# Design review: an antibody Fv against acyl carrier protein

The target is an acyl carrier protein from Gammaproteobacteria, a small, acidic protein of the kind that carries growing acyl chains during biosynthesis. Its site spans short helices and adjoining loops, mixing hydrophobic side chains with acidic and polar ones.

Target sequence: MNDTTIIEQPTIEEIQTETKKLLAKRLSITESEVDLNKTFTGYGLDSIDAITLIGDLEDQYDIELPSTLLWDFNNINEMAEYVANNFKDLTL

Starting Fv: VH: QVQLVQSGAEVKKPGSSVKVSCKSSGGTFDDDGISWVRQAPGQGLDWMGGILPGFDLIAYAQKFQGRVTISADIFSNTAYMELNSLTSEDTAVYFCARVNREDGQSSMDVWGQGTTVTVSS VL: QSALTQPPAVSGTPGQRVTISCSGSDSNINLYGVNWYQQFPGTAPKLLIYSNNKRPSVVPDRFSGSKSGTSASLAISGLQSEDEAEYYCAARDFADDAWVFGGGTQLTVL

Here is the predicted structure of the unmutated complex.
């Protein structure tokens, strides 16, 4: 039997929640300490952290994101909104 | 309130390199992006690449890949673009521009004055 | 060939409404939208429109932008002689992981 994984289009809230989990784990803080509107730069992420976060999101949702995604979006809210609204186009 | 001031004009010989600086003031250099855009005489705008200084994340236009090096020094709030193996086709005005990343935008909303680079033998 | 296609020139008379088109693709305008820049001779470009249709506060409301799929348009109503300039559309491009500019449109006010 072929195993076909279907990735349903996530909501903005689902992407926010997953990104909070990933960021909290990387920073060794609790999810409640993650502010959806704080800039990614403000968390003190380095370039390896940024690439890893993008890769984790790509794997989670089976999508392709540019390596410079954080170039275009400043915080979790903005990124989640973009990914949710454009999900079909990102599964190319 | 953000201002970008670039280094002065350069005259170069073919085969040499040029390094243009772009000093930022009045903003949050760590949170902004810096793009490099050139314009040959009578021609349009040509994006060369850019950097997010806070992440040291760099992107290059494919046309310039291998010839351009972009960097930033967050201590001095200065971005740099170095272009090597110059030819006469590299004669242009080189601009730096602040990339505003607020509210989901990715826009070049503040520009430096431009640096004229002339490549002639 | 620019990844974004603009007409090389448009013209109008004072008081008219003119439009400048910008044609892109699924990998740029459709996915990321468009910005517009105004450039006078001998000066740096100036941001005119961002995120398809938003204006910086210093830009008059007679400048407006729109996007439909892979195409975008800049409209200038109440055309004035000081609007004579070069206009560029610009977009992020997913396939090239880059920003791209249109070839530019020279606006002449007759």
């Amino acid at each position: 039997m072929n195993d076909t994984t279907i990735i349903e289009q996530p909501t903005i809230e689902e992407i926010q929640t997953e990104t909070k989990k990933l960021l909290a784990k990387r920073l060794s803080i609790t999810e409640s300490e993650v502010d959806l509107n704080k800039t990614f730069t403000g968390y003190g992420l380095d370039s390896i952290d940024a690439i890893t976060l993008i890769g984790d999101l790509e794997d989670q949702y089976d999508i392709e994101l540019p390596s410079t995604l954080l170039w275009d979006f400043n915080n979790i809210n903005e990124m989640a909104e973009y990914v949710a609204n454009n999900f079909k186009d990102l599964t190319l | 309130q953000v201002q970008l001031v670039q280094s002065g004009a350069e005259v170069k010989k073919p085969g040499s390199s040029v390094k243009v600086s772009c000093k930022s003031s009045g903003g949050t250099f760590d949170d902004d992006g810096i793009s490099w855009v050139r314009q040959a005489p009578g021609q349009g705008l040509d994006w060369m690449g850019g950097i997010l200084p806070g992440f040291d994340l760099i992107a290059y236009a494919q046309k310039f890949q291998g010839r351009v090096t972009i960097s930033a020094d967050i201590f001095s709030n200065t971005a740099y673009m170095e272009l090597n193996s110059l030819t006469s086709e590299d004669t242009a005005v080189y601009f730096c521009a602040r990339v505003n990343r607020e509210d989901g935008q990715s826009s070049m909303d503040v520009w430096g004055q431009g640096t004229t680079v002339t490549v002639s033998s | 060939q620019s990844a974004l296609t603009q007409p090389p020139a448009v013209s109008g008379t004072p008081g008219q409404r003119v439009t400048i088109s910008c044609s892109g693709s699924d990998s740029n305008i459709n996915l990321y939208g468009v910005n517009w820049y105004q450039q006078f001779p001998g000066t740096a470009p100036k941001l005119l429109i961002y995120s398809n249709n938003k204006r910086p506060s210093v830009v008059p409301d007679r400048f407006s932008g729109s996007k439909s799929g892979t195409s975008a348009s800049l409209a200038i109503s109440g055309l004035q002689s000081e609007d004579e300039a070069e206009y560029y559309c610009a977009a992020r491009d997913f396939a090239d992981d880059a920003w791209v500019f249109g070839g530019g449109t020279q606006l002449t006010v007759l």

All structures and outcomes here are computed, and none has been checked by experiment. Numbering runs sequentially along each chain, not by an antibody scheme. Each variant is built on and compared with the baseline, the best design up to that point.

## 1. Heavy-chain R101I and light-chain L31F

With heavy-chain R101I and light-chain L31F, the binder is predicted to bind less avidly. In the baseline, heavy-chain R101 in CDR-H3 hydrogen-bonds to target N74 and the backbone of target L70, W71 and F73, while light-chain L31 in CDR-L1 rests against target N86 and D89.

The variant cannot be placed reliably on the target. Isoleucine's side chain cannot form hydrogen bonds, a plausible cause, though the bulkier phenylalanine may contribute. Both mutations are dropped.

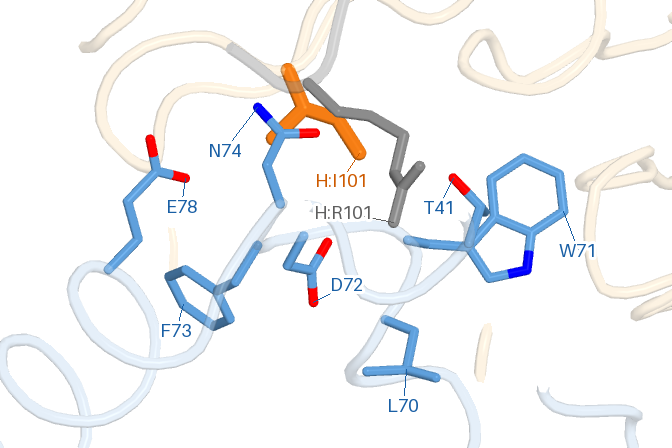
Heavy-chain R101I near target L70, W71, F73 and N74, with the old side chain gray, the new one orange and target residues blue. Throughout, dashed lines are the polar contacts of just the one model drawn; the description keeps to bonds found in a majority of the models.

## 2. Heavy-chain V99N and light-chain F94M

The binder with heavy-chain V99N and light-chain F94M is expected to bind more avidly than the baseline. In CDR-H3, asparagine settles against target W71, which valine only grazed. In CDR-L3, methionine keeps phenylalanine's contacts with target E64 and P66 but leaves L65. Heavy-chain L57 also reaches target T68.

A closer fit around the tryptophan or methionine's flexibility could explain the gain. Both mutations carry forward.

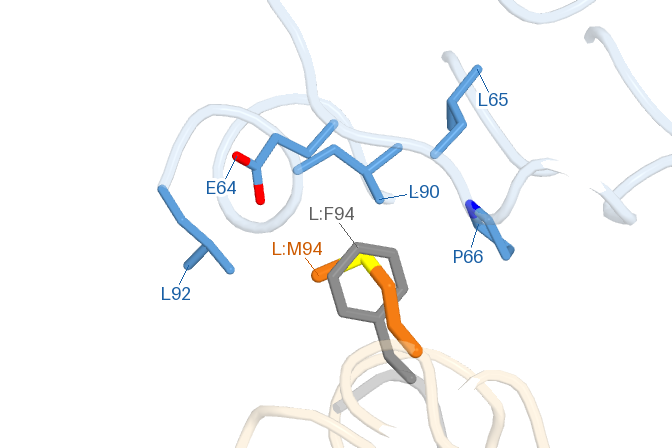
Light-chain F94M beside target E64, L65 and P66.

## 3. Light-chain Y32D

Light-chain Y32D leaves predicted binding about level with the baseline. This CDR-L1 tyrosine lies against target P66 and Y82; aspartate gives up both and brings a negative charge close to target D72.

That looks unfavorable, but contacts shift elsewhere: heavy-chain L52 gains target L70, for example, while heavy-chain R101 loses its bond to the target W71 backbone. The changes may offset one another. Tyrosine stays.

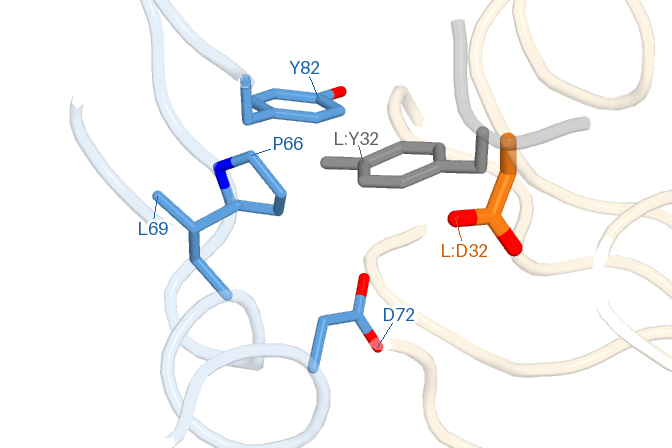
Light-chain Y32D with target P66, D72 and Y82.

## 4. Heavy-chain G54I and light-chain M94F

Combining heavy-chain G54I with light-chain M94F impairs predicted binding. The baseline's CDR-H2 glycine skims target T41 and L45, and its methionine contacts target E64 and P66. The variant has no dependable binding mode.

The starting design docked with light-chain F94, so suspicion falls on isoleucine, whose branching near the backbone may not suit this loop. That mutation is not tested alone, and neither is kept.

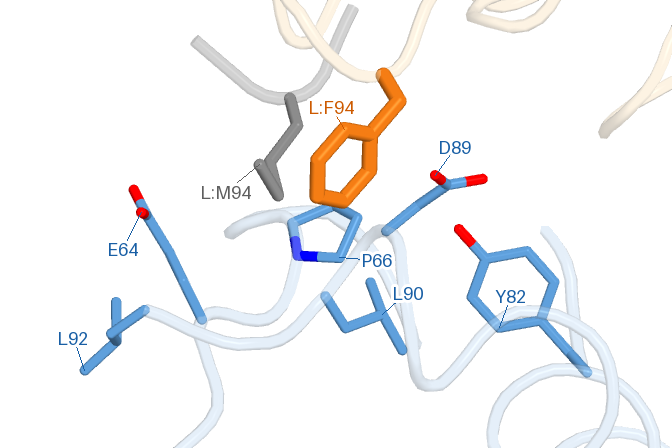
Light-chain M94F near target E64, P66 and Y82.

## 5. Light-chain N30R

With light-chain N30R, the binder is predicted to bind more avidly. The CDR-L1 asparagine hydrogen-bonds to target D89, whereas arginine lies against that residue. Heavy-chain Q105 also picks up target F73.

No salt bridge is modelled, but a positive side chain plausibly suits this acidic edge of the site. The gain belongs to this single mutation, which joins the baseline.

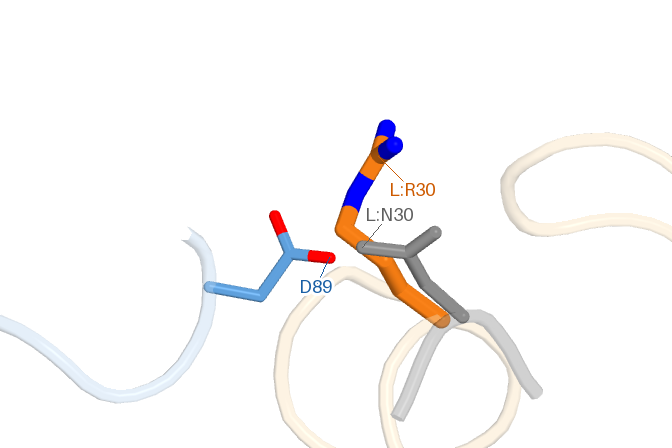
Light-chain N30R beside target D89.

## 6. Heavy-chain D30Y and light-chain Y32R

The binder with heavy-chain D30Y and light-chain Y32R is expected to bind more avidly than the baseline. In CDR-H1, tyrosine leans on target T41, which aspartate hardly reached. Light-chain Y32 is only loosely engaged in this baseline; arginine contacts target Y82 and forms a salt bridge with D72. Light-chain M94 trades target E64 for Y82.

Both mutations make the binder less negative, which may suit an acidic target. Their contributions cannot be separated, and both are retained.

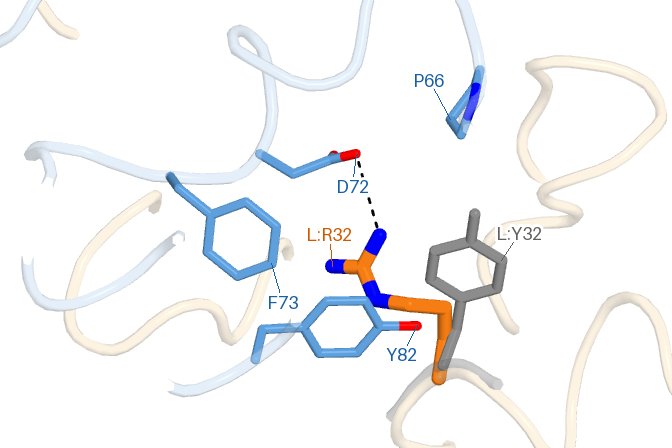
Light-chain Y32R among target P66, D72, F73 and Y82.

## 7. Heavy-chain L57E and light-chain L31N

Against the baseline, heavy-chain L57E with light-chain L31N is predicted to bind far less well. Heavy-chain L57 in CDR-H2 nestles against target S47, I51, T68 and W71, and its backbone hydrogen-bonds to W71. Glutamate retains only a glancing contact with the tryptophan.

Light-chain L31 contacts target D89 and L90 and makes a backbone hydrogen bond to Y82; asparagine holds nothing consistently. Replacing leucines with charged or polar residues probably sacrifices hydrophobic burial, though either could dominate the loss. Both leucines stay.

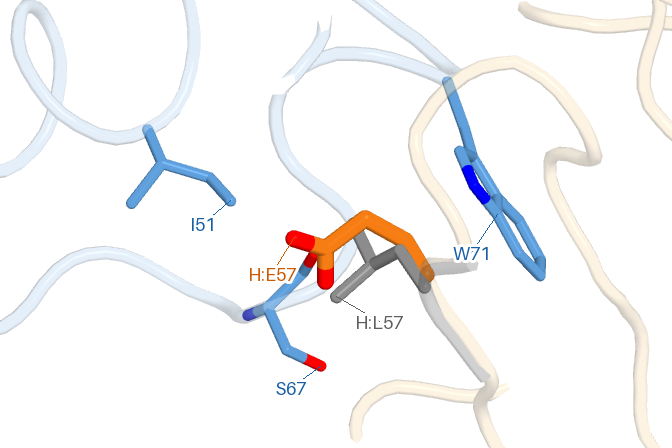
Heavy-chain L57E near target I51, S67 and W71, with the old binder laid onto the new pose.

## 8. Heavy-chain G54L and F55L

Heavy-chain G54L together with F55L scarcely moves predicted binding. Heavy-chain F55 in CDR-H2 covers target F40, T41, L45, A50 and L70. Leucine keeps only T41 and L45, plus the backbone-to-backbone hydrogen bond with target S47.

Heavy-chain L54 now presses on target T41, while heavy-chain Y30 loses it. The added leucine may compensate, or the ring may be dispensable. Position 54 can evidently take a side chain in this setting. The baseline stands.

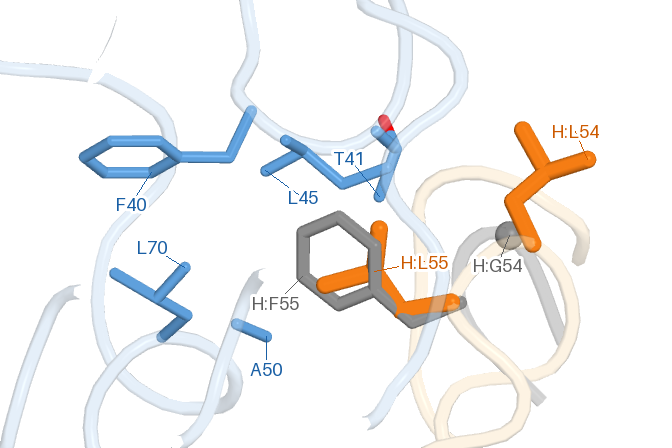
Heavy-chain G54L and F55L with target F40, T41, L45, A50 and L70.

## 9. Heavy-chain S106K

With heavy-chain S106K, the binder is expected to bind far less avidly. The CDR-H3 serine hydrogen-bonds to target D72, and with lysine no trustworthy complex emerges.

Lysine might seem a natural partner for aspartate, but light-chain R32 and R92 already lie near target D72. Another long, positive side chain may crowd them or distort CDR-H3. Serine stays.

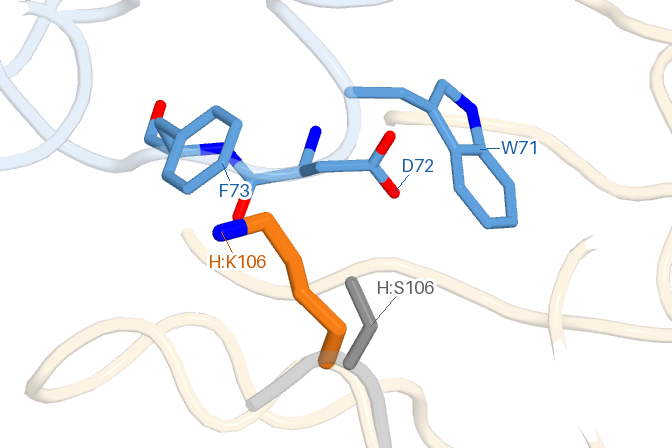
Heavy-chain S106K near target W71, D72 and F73, with the variant laid onto the earlier design's pose.

## 10. Heavy-chain I34L

The binder with heavy-chain I34L is predicted to bind about as avidly as the baseline. Either side chain at this CDR-H1 position has only marginal contact with target W71, so a conservative hydrophobic swap probably changes little that the target meets. The mutation is not adopted.

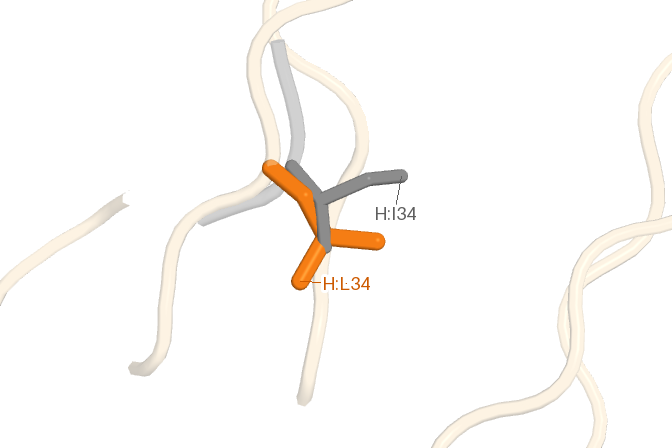
Heavy-chain I34L, with no target residue close enough to be drawn.

## 11. Heavy-chain G33I and light-chain A95R

Pairing heavy-chain G33I with light-chain A95R improves predicted binding over the baseline. Neither original residue has a lasting target contact. Isoleucine in CDR-H1 now meets target W71, while arginine in CDR-L3 just brushes target E64. Heavy-chain D103 loses a backbone hydrogen bond to target E78.

Filling space beside the tryptophan is an appealing explanation, but the added positive charge could also help. Both mutations carry forward.

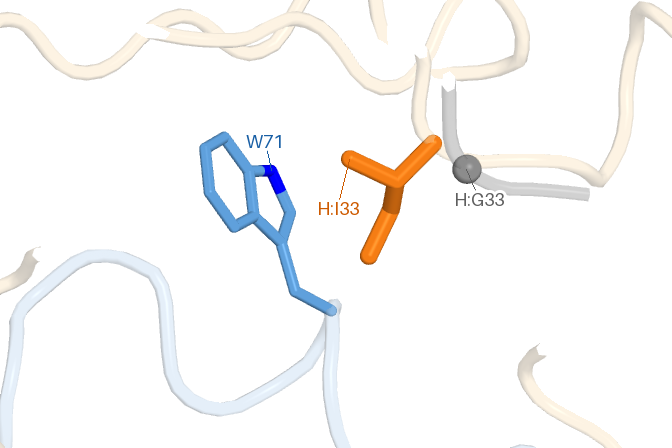
Heavy-chain G33I beside target W71.

## 12. Heavy-chain L52I

Heavy-chain L52I sharply weakens predicted binding. Leucine and isoleucine both contact target W71 from CDR-H2, and the only contact lost is between heavy-chain F55 and target A50.

The contacts do not explain so large an effect, since variant 8 also lost A50 without penalty. Branching nearer the backbone might strain the loop. Leucine stays.

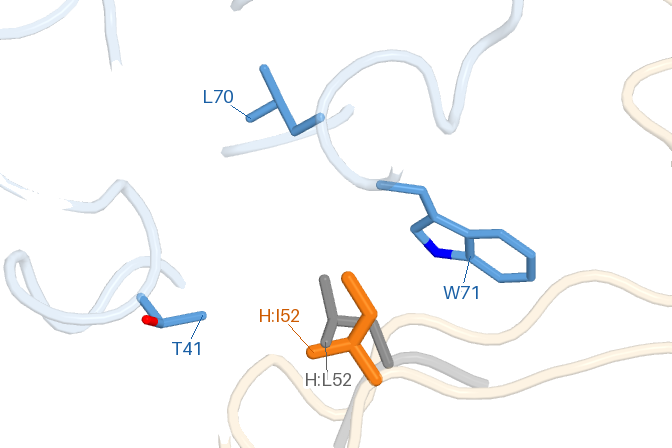
Heavy-chain L52I near target T41, L70 and W71.

## 13. Heavy-chain G104Y and Q105N

With heavy-chain G104Y and Q105N, the binder is expected to bind much as before. Glycine only skims target D72, and tyrosine finds no stable partner. Neither glutamine nor asparagine engages the target consistently. This part of CDR-H3 seems to lie outside the working interface, and neither mutation is kept.

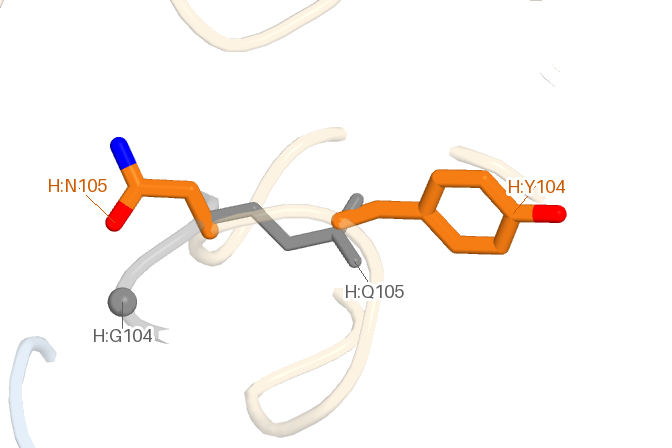
Heavy-chain G104Y and Q105N, with the old binder laid onto the new pose and no target residue close enough to be drawn.

## 14. Light-chain R32N and D97S

The binder with light-chain R32N and D97S is predicted to bind less avidly than the baseline. Asparagine hydrogen-bonds to target Y82 but forfeits arginine's salt bridge with D72. In CDR-L3, light-chain D97 contacts target P66 and hydrogen-bonds to S67 and T68; the shorter serine merely grazes target T68 and W71.

Light-chain L31 also loses its backbone bond to target Y82. Lost polar pairing probably accounts for the decline, though it cannot be assigned to either mutation alone. Both are discarded.

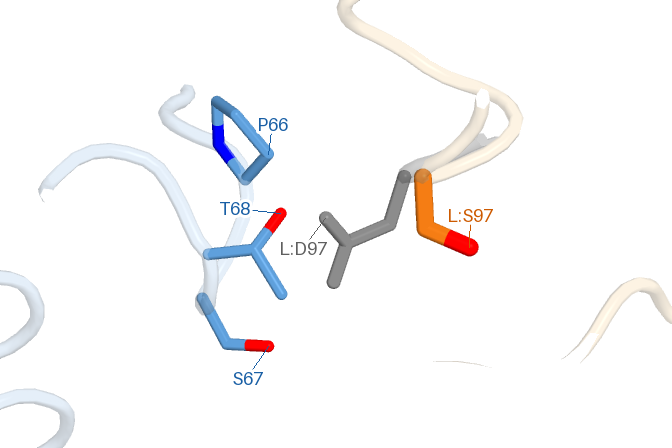
Light-chain D97S with target P66, S67 and T68.

## 15. Heavy-chain I33V and F55T

Heavy-chain I33V with F55T comes out roughly equal to the baseline in predicted binding. Valine keeps isoleucine's contact with target W71, although light-chain W99 loses its own. Threonine gives up target F40, T41, A50 and L70 but keeps L45 and the backbone bond with S47. Heavy-chain Y30 gains a hydrogen bond to the target T41 backbone.

As in variant 8, the backbone pairing survives, suggesting it may matter more than the aromatic ring. The baseline is unchanged.

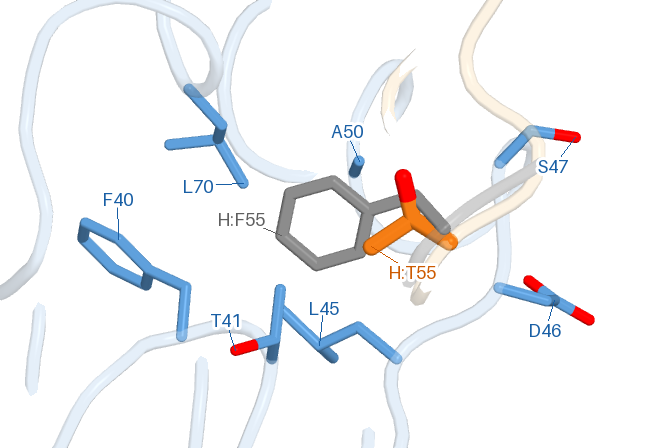
Heavy-chain F55T with target F40, T41, L45, S47, A50 and L70.

## The resulting design

The best design is variant 11, with a confidently modelled interface and predicted binding far better than the start. It carries heavy-chain D30Y, G33I and V99N, and light-chain N30R, Y32R, F94M and A95R.

Final Fv: VH: QVQLVQSGAEVKKPGSSVKVSCKSSGGTFYDDIISWVRQAPGQGLDWMGGILPGFDLIAYAQKFQGRVTISADIFSNTAYMELNSLTSEDTAVYFCARNNREDGQSSMDVWGQGTTVTVSS VL: QSALTQPPAVSGTPGQRVTISCSGSDSNIRLRGVNWYQQFPGTAPKLLIYSNNKRPSVVPDRFSGSKSGTSASLAISGLQSEDEAEYYCAARDMRDDAWVFGGGTQLTVL

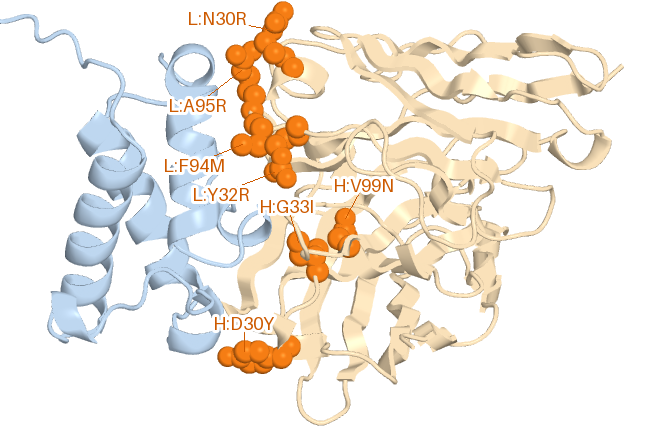
The whole final complex, with the target pale blue, the binder pale orange and side chains that differ from the start as orange spheres.

## What the target wants

The predictions favor a largely hydrophobic enclosure around target W71, formed by heavy-chain I33, W47, L52, L57 and A59 and light-chain W99. Leucine specifically is preferred over isoleucine at heavy-chain 52. Heavy-chain 55 tolerates smaller residues in the combinations tried, all preserving its backbone bond to target S47.

They also favor well-placed polar partners: heavy-chain R101 for target N74 and the nearby backbone, light-chain D97 for target S67 and T68, and light-chain R32 and R92 for target D72. Toward the target's C-terminal end, light-chain R30 suits D89, and hydrophobic light-chain L31 and M94 cover L90 and P66, respectively. Only R30 among these is tested alone.

The modelled outcomes argue against lysine at heavy-chain 106, so positive charge needs careful placement. With less certainty, because the mutations were paired, they disfavor isoleucine at heavy-chain 54, making heavy-chain 57 or light-chain 31 polar, and stripping the hydrogen-bonding side chain from heavy-chain 101 or the charges from light-chain 32 and 97.